# Nanobody design against a Bacteroidales large polyvalent protein-associated domain-containing protein

Target sequence: MRINKEEIPRGDTPEEIKKRSDIIWSFYQEWKTENPNQRVYNHRLKDYINVRKISIDETARHASKKYLSTLAVLQLDAILACAKLIKTGKTEKRANQQEFKAMLVMLYECPGIGTVKLLVGIRHKTLLKVQYCITALEVE

Starting nanobody: EVQLVESGGGQVETGGSLRLSCQASGSISSIEFMAWFRQRPGKEREFVATIGIKDGIATYGSSVKGRFTISRDNAKSTVYLQMNSLKPEDTAVYYCYASLLLGGSWGQGTQVTVSS

Here is the predicted structure of the unmutated complex.
């Protein structure tokens, strides 16, 4: 099923948030069929950003809470390829981040949406860069 | 400030080839990489290819790998997208993007139509 911007609910009811979560989940399943290596090269990092199960789970959970964040997820390729590293931070103890030794904070100016924040985890031992979540920043 | 102008779009039959060009002007020394994206009917803008301006490293979306080639001519401040073995699903508006140290710049787009 192709996802249209007009099909994404704008409100904050639990039903609307769940529908946005389902939309994000479906988008990633289709994206994976078109992207079998499940990764996108980022020139600023000079490395690939990988999409894994945690990427989908965390993005569906967090981005679904806001219309603009859900809309941003539909531009996943652009975000992963073009986002720019702002800082490297520590993982958050209260979040599902135990597999990561560090968290990269990256920003992308998304046409039609504004500033999008991309979090990328660096895994212990392998140092693999894994997309964690995507959110649109609220300032316009 | 960087301005991007795409050219080379048009109509072609399945299996055909086209070459897109994107010429940059303005503050071009600040460009880190350039890219092609496309917006197919009913879909959001999606990644096609990137090329680092200084290092020449190119990457491709899985749907175009092996068929499309991105290249650069730094003397002309121009990036090319050679599109071979075109399919109807390649029909889209193709956008040039330049990543700057702060922010980025988009071209206006050029239409590519692949008929069966």
């Amino acid at each position: 099923m192709r996802i249209n911007k007009e099909e994404i609910p704008r409100g904050d009811t639990p039903e609307e948030i769940k529908k946005r979560s389902d939309i994000i989940w479906s988008f990633y399943q289709e994206w994976k069929t078109e992207n079998p290596n499940q990764r996108v090269y980022n020139h600023r990092l000079k490395d690939y950003i990988n999409v894994r199960k945690i990427s989908i789970d965390e993005t569906a959970r967090h981005a679904s809470k806001k219309y603009l964040s859900t809309l941003a997820v539909l531009q996943l390729d652009a975000i992963l390829a073009c986002a720019k590293l702002i800082k490297t931070g520590k993982t958050e103890k209260r979040a599902n981040q135990q597999e990561f030794k560090a968290m990269l904070v990256m920003l992308y100016e998304c046409p039609g949406i504004g500033t999008v924040k991309l979090l990328v985890g660096i895994r212990h031992k392998t140092l693999l860069k894994v997309q964690y979540c995507i959110t649109a920043l609220e300032v316009e | 400030e960087v301005q991007l102008v795409e050219s080379g779009g048009g109509q072609v039959e399945t299996g055909g080839s086209l070459r897109l060009s994107c010429q940059a002007s303005g503050s071009i020394s600040s460009i880190e990489f350039m890219a092609w994206f496309r917006q197919r009917p009913g879909k959001e803008r999606e990644f096609v290819a990137t090329i680092g301006i200084k290092d020449g490293i190119a990457t491709y979306g899985s749907s175009v790998k092996g068929r499309f080639t991105i290249s650069r001519d730094n003397a002309k401040s121009t990036v090319y997208l050679q599109m071979n073995s075109l399919k109807p699903e390649d029909t889209a508006v193709y956008y040039c993007y330049a990543s700057l140290l702060l922010g980025g710049s988009w071209g206006q787009g050029t239409q590519v139509t692949v008929s069966s």

The site combines the target's Y41, H43 and R44 with a helical patch around D77, A78 and C82, plus K84 and P111. The binder's CDR1 and CDR2 meet the first group, its framework covers the helical patch and P111, and its CDR3 backbone hydrogen-bonds to target K84. Numbering is sequential along each chain and follows no antibody scheme.

All structures and outcomes here are computed predictions, not laboratory measurements. Each candidate is compared with the parent sequence, the best design up to that point.

## The CDRs around target H43, R44 and K84

G52A in CDR2, with Y97F and G103Y in CDR3, is predicted to be strongly damaging. In the parent sequence, G52 grazes target H43, Y97 rests against target C82, and the G103 backbone bonds to target K84. The candidate has no reliable pose. Side chains in place of the glycines may crowd the interface, but no single replacement can be blamed.

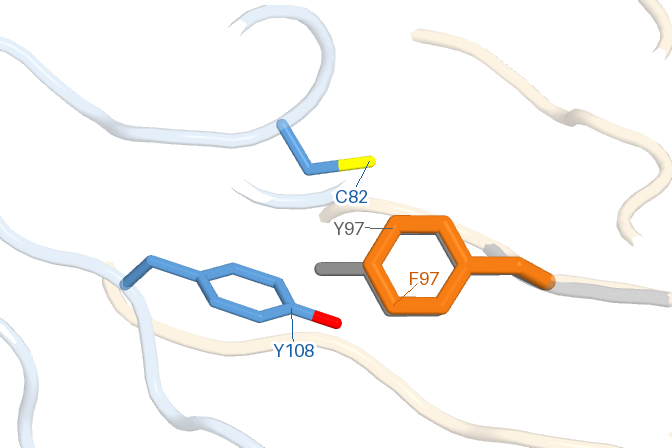
Y97F near target C82 and Y108, with the candidate laid onto the parent's pose (old side chain gray, new one orange, target residues blue). Dashes in these pictures mark polar contacts in a single prediction; the discussion ignores those that don't recur across predictions.

The pair E32G in CDR1 and L100E in CDR3 is predicted to be damaging. It removes the carboxylate that forms a salt bridge with target R44, and puts a charge on a residue whose backbone bonds to target K84. The binder's placement becomes uncertain, suggesting that the new acid does not substitute for the old one.

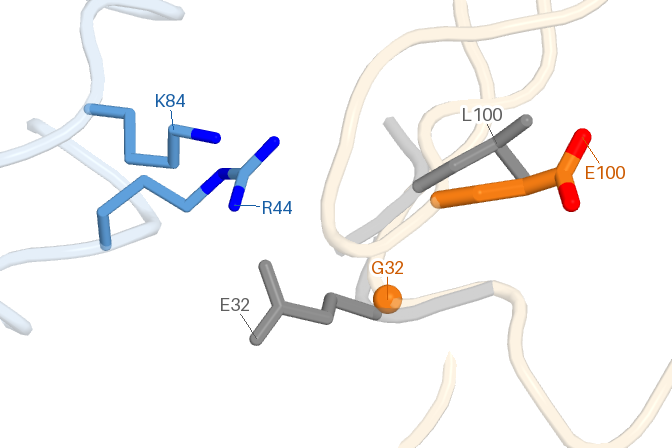
L100E and E32G with target R44 and K84.

I57P in CDR2 with S99R in CDR3 is predicted to be tolerated, with no net gain, so the parent sequence stays. Proline keeps the isoleucine's nonpolar contact with target Y41. S99 only brushes target K84, whereas R99 brings a like charge near target R44. The pose shifts, and gains may offset losses: target H43, for example, loses its hydrogen bond to binder T50 but finds the backbone of binder G52.

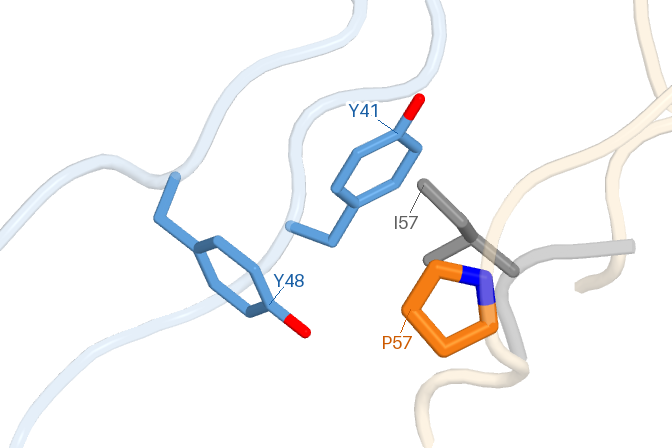
I57P with target Y41 and Y48, the old binder laid onto the new pose.

Combining G52L and I57V in CDR2 with L101F in CDR3 is predicted to be highly damaging. Valine shortens the side chain lying against target Y41, while the other replacements add bulk where G52 skims target H43 and L101 skims target R44 and K84. Crowding is plausible, although there is no dependable pose to confirm it.

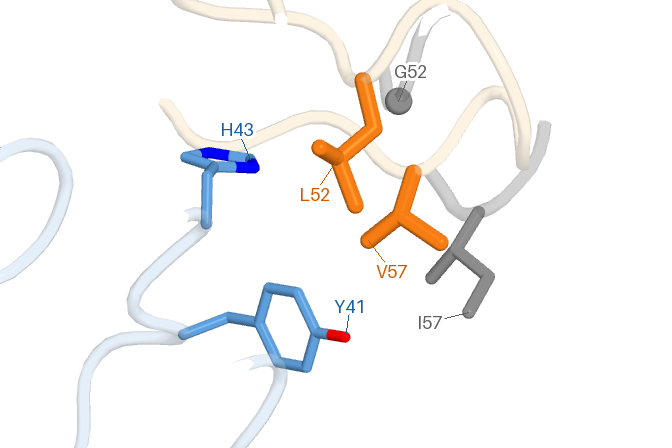
I57V and G52L with target Y41 and H43.

## CDR2 and CDR3 on either side of the site

T50S in CDR2 with G104R in CDR3 is predicted to be strongly advantageous, and both enter the parent sequence. Serine drops a methyl group but keeps the hydrogen bond and close contact with target H43. R104 lies against target E109, where glycine has no steady partner.

Elsewhere, binder F47 gains contact with target C82, binder D55 hydrogen-bonds to target Y41, and binder S62 makes a backbone hydrogen bond to target D77. The smaller residue may let this face settle closer, and arginine suits an acidic neighbour, but their contributions cannot be separated.

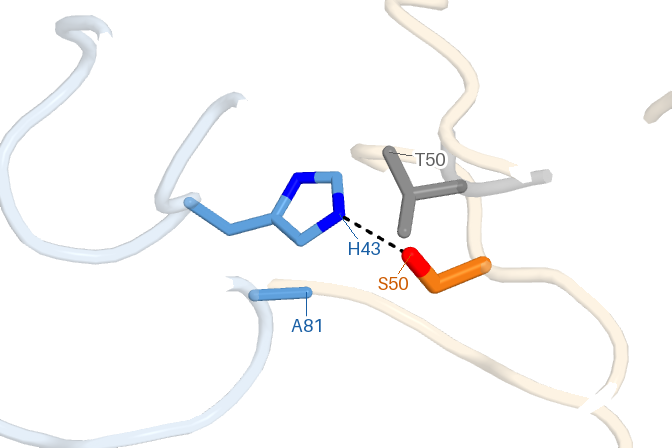
T50S with target H43 and A81.

F33A in CDR1 with S99V is predicted to be severely damaging. Alanine removes the ring that spans target H43 and C82, and valine lacks the hydroxyl of S99, which now hydrogen-bonds to target K84. Either loss could explain why the binder cannot be placed reliably.

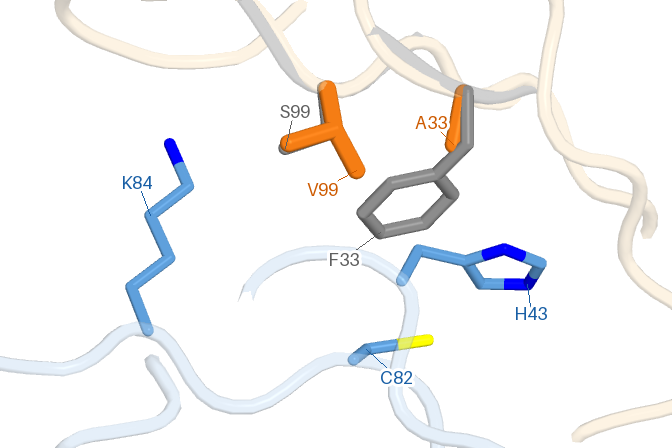
S99V and F33A with target H43, C82 and K84, the candidate laid onto the parent's pose.

A candidate carrying D55G in CDR2 and G103P is predicted to be strongly damaging. Glycine gives up the side chain that bonds to target Y41. Proline restricts the backbone and removes its amide hydrogen where CDR3 bonds to target K84. No trustworthy pose emerges, perhaps because both loops lose polar anchors.

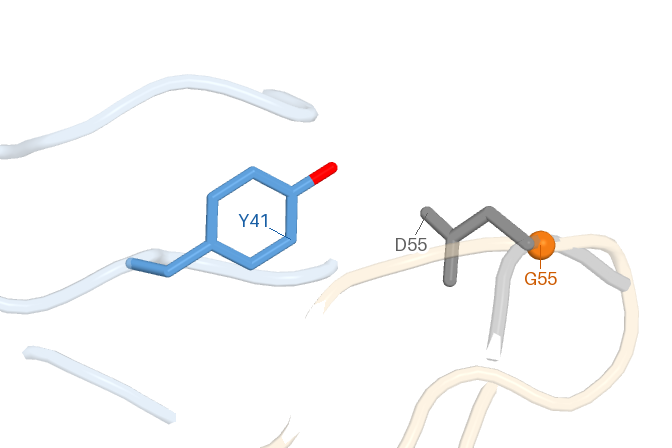
D55G with target Y41.

Together, S50Q and L101G are predicted to be damaging. The binder adopts a different pose, in which Q50 hydrogen-bonds to target Y108 in place of the serine's bond to target H43. Binder position 101 leaves target R44 and K84 for faint contact with target L71, L74 and Q75. Glutamine may be too long for the serine's niche.

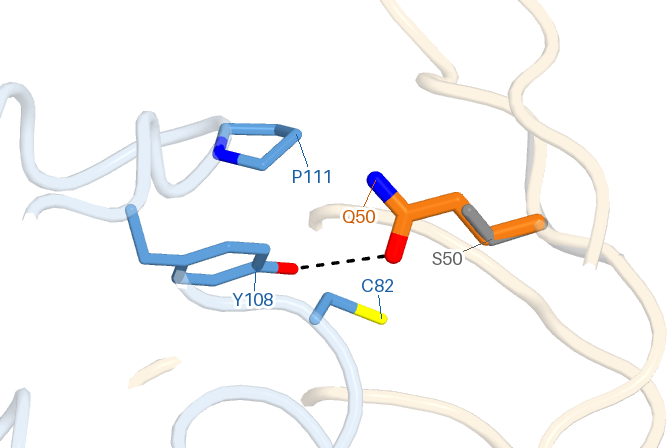
S50Q with target C82, Y108 and P111, the old binder laid onto the new pose.

## Side chains facing target Y41 to R44

F33I with S99K is predicted to be highly damaging. Isoleucine still meets target H43, but touches target R44 instead of C82. K99 exchanges the serine's hydrogen bond to target K84 for a position near the like-charged target R44. Despite new contacts from binder R45 and T59, binder F47 leaves target C82 and the G103 backbone releases target K84. These losses may matter more than repulsion, since the tolerated S99R candidate has a similar charge.

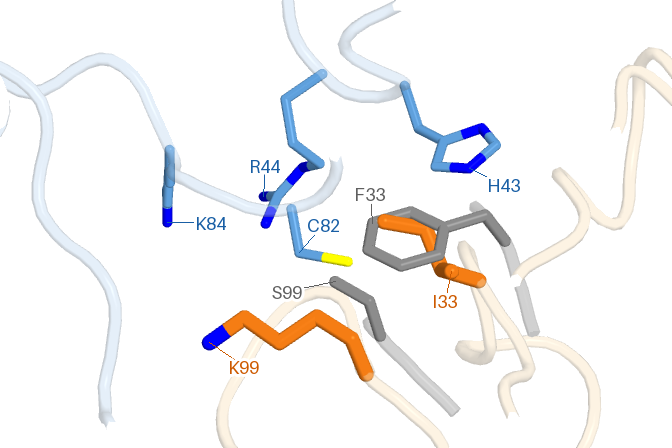
F33I and S99K with target H43, R44, C82 and K84.

The CDR3 replacements S99W and L101Y are predicted to be severely damaging as a pair. A large indole supplants the serine that bonds to target K84, and a phenol replaces a leucine at the fringe of target R44 and K84. The pose is unresolved, and the loop may be unable to hold its shape with both rings.

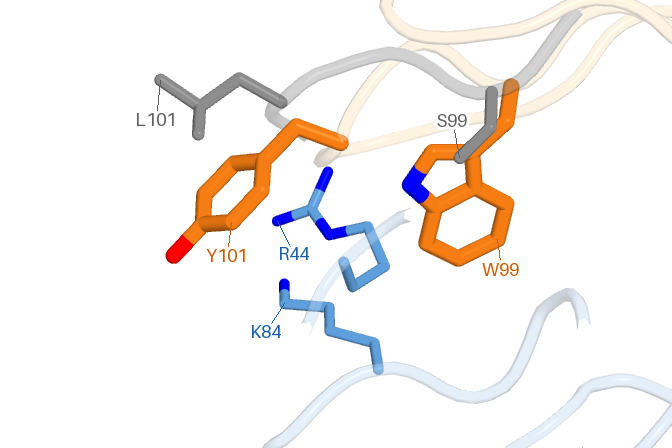
S99W and L101Y with target R44 and K84.

With I57L and T59I in CDR2, plus S99N, the change is predicted to be strongly damaging. L57 stays against target Y41, and I59 turns the threonine's light touch into packing against target Y41, H43 and A81. However, N99 bonds to target R44 instead of K84, and the G103 backbone also loses target K84. Extra nonpolar contact apparently does not compensate for disturbing CDR3.

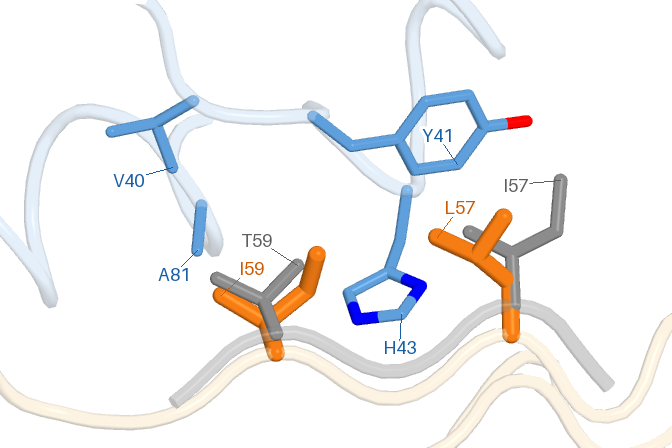
T59I and I57L with target V40, Y41, H43 and A81.

The set E32Q, F33Y and G103R is predicted to be highly damaging. Glutamine neutralizes the salt-bridge partner of target R44, tyrosine adds a hydroxyl to the ring against target H43 and C82, and arginine puts positive charge near target K84. Each could contribute, but the pose is too uncertain to tell.

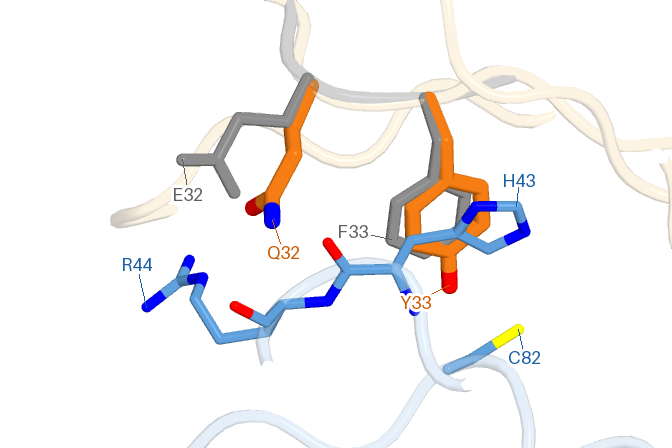
F33Y and E32Q with target H43, R44 and C82, the candidate laid onto the parent's pose.

The reversion S50T, paired with S99V, is predicted to be strongly damaging. It restores a methyl group beside target H43 and removes the serine that bonds to target K84, leaving no reliable pose. Because threonine bonds to target H43 in the starting design, valine is the likelier cause of the lost pose, though it is not tested alone.

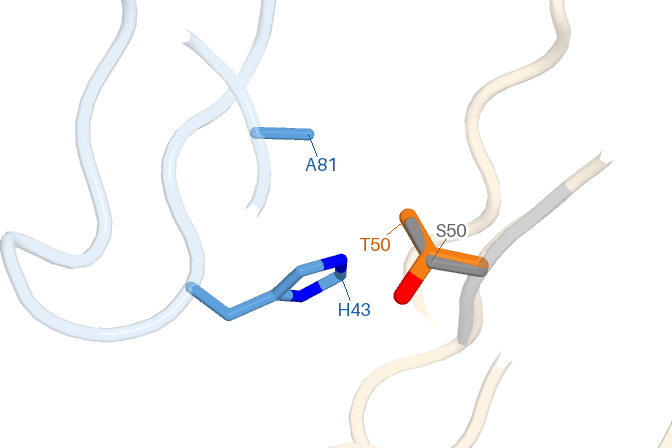
S50T with target H43 and A81, the candidate laid onto the parent's pose.

E32Y with L101R is predicted to be severely damaging. The salt bridge to target R44 disappears and the binder docks differently, with Y32 against target P111 and G112 and R101 near the like-charged target R10. Removing an acid while adding a base beside target R44 and K84 probably disfavors the original arrangement.

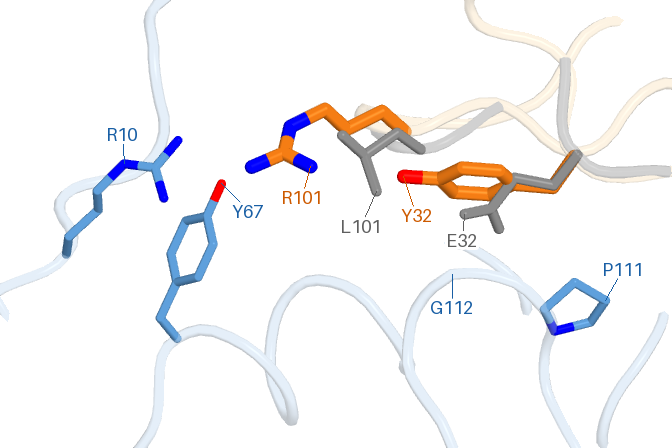
E32Y and L101R with target R10, Y67, P111 and G112, the old binder laid onto the new pose.

## The surroundings of target H43 and K84

Within CDR2, S50Y plus D55I is predicted to be highly damaging. Tyrosine puts a large ring where serine fits against target H43, and the isoleucine side chain cannot reproduce the aspartate's hydrogen bond to target Y41. The binder has no convincing placement, consistent with crowding, lost polar contact or both.

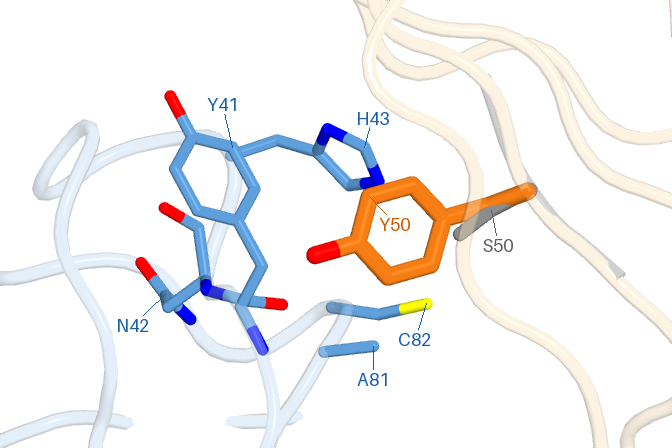
S50Y with target Y41, N42, H43, A81 and C82.

A58T in CDR2, with L102R and G103N in CDR3, is predicted to be advantageous, and all three join the parent sequence. Binder position 58 has no steady target contact before or after. R102 just reaches target K84, which leucine does not, and N103 retains the glycine's backbone bond to that lysine. Glycine is therefore not required at 103, but these contacts do not explain the gain.

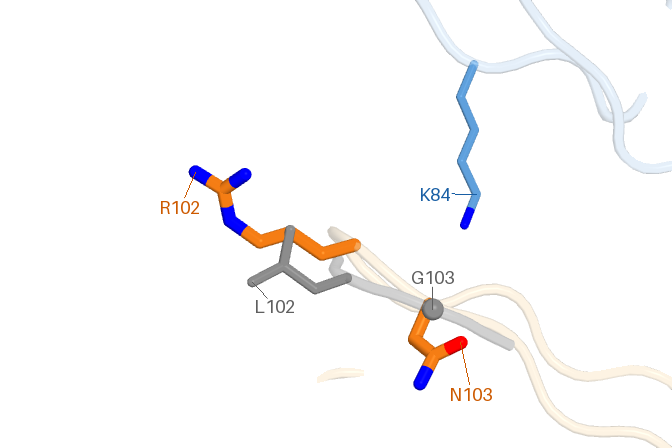
G103N and L102R with target K84.

The combination of S50I, Y97Q and L100F is predicted to be strongly damaging. I50 touches target H43 but no longer hydrogen-bonds to it. Q97 loses the tyrosine's marginal contact with target Y108, and F100 keeps the leucine's backbone bond to target R44 but not to K84. Binder F37 also leaves target A78, and binder F47 leaves target A81 and C82, suggesting that the framework sits less snugly on the helix.

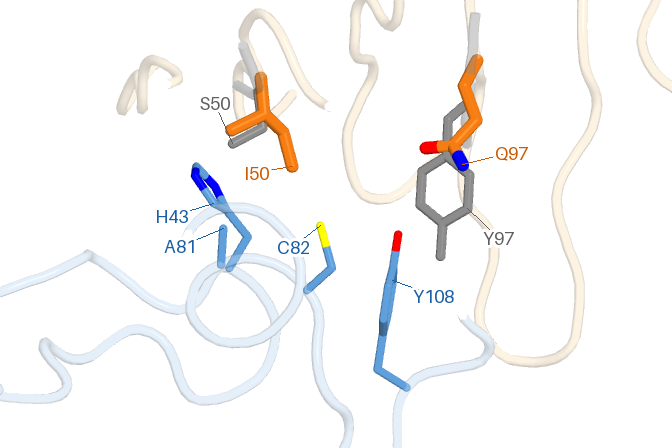
S50I and Y97Q with target H43, A81, C82 and Y108.

S50H with S99V is predicted to be severely damaging. An imidazole replaces the small hydroxyl group at target H43, and valine replaces a serine that now only grazes target K84. No dependable pose results, which fits limited room at binder position 50, although valine may share the blame.

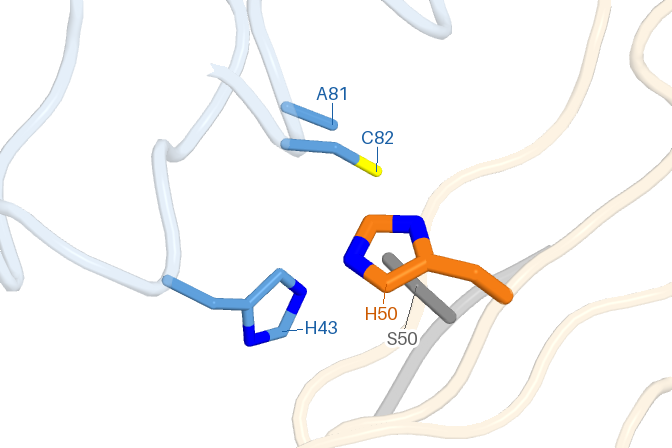
S50H with target H43, A81 and C82.

## The whole interface

The best design carries T50S, A58T, L102R, G103N and G104R. Together they are predicted to be strongly advantageous over the start, and the interface is modelled with confidence.

Final nanobody: EVQLVESGGGQVETGGSLRLSCQASGSISSIEFMAWFRQRPGKEREFVASIGIKDGITTYGSSVKGRFTISRDNAKSTVYLQMNSLKPEDTAVYYCYASLLRNRSWGQGTQVTVSS

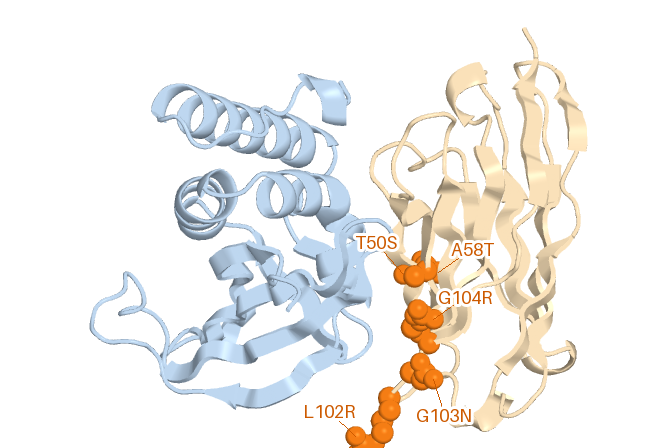
The final complex, with the target pale blue, the binder pale orange and side chains that differ from the start as orange spheres.

Against target Y41 to R44, the predictions favor a binder with an acid at 32 for target R44, phenylalanine at 33 across target H43 and C82, and a small hydroxyl residue at 50 for target H43. Target Y41 is served by a hydrogen-bonding aspartate at binder 55 and a nonpolar residue at 57. In the framework, F37 and F47 cover the target's helical patch, and W106 meets target P111.

In CDR3, the predictions favor keeping backbone bonds from binder 100, 101 and 103 to the target's R44 and K84 pair, with serine retained at 99. Arginines at 102 and 104 and asparagine at 103 are compatible with this arrangement.

They disfavor binders that remove the acid at 32 or 55, replace F33, add bulk at 50 or 52, or gain contact elsewhere at the cost of the bonds to target K84. Because every candidate combines replacements, these preferences for individual positions remain inferences.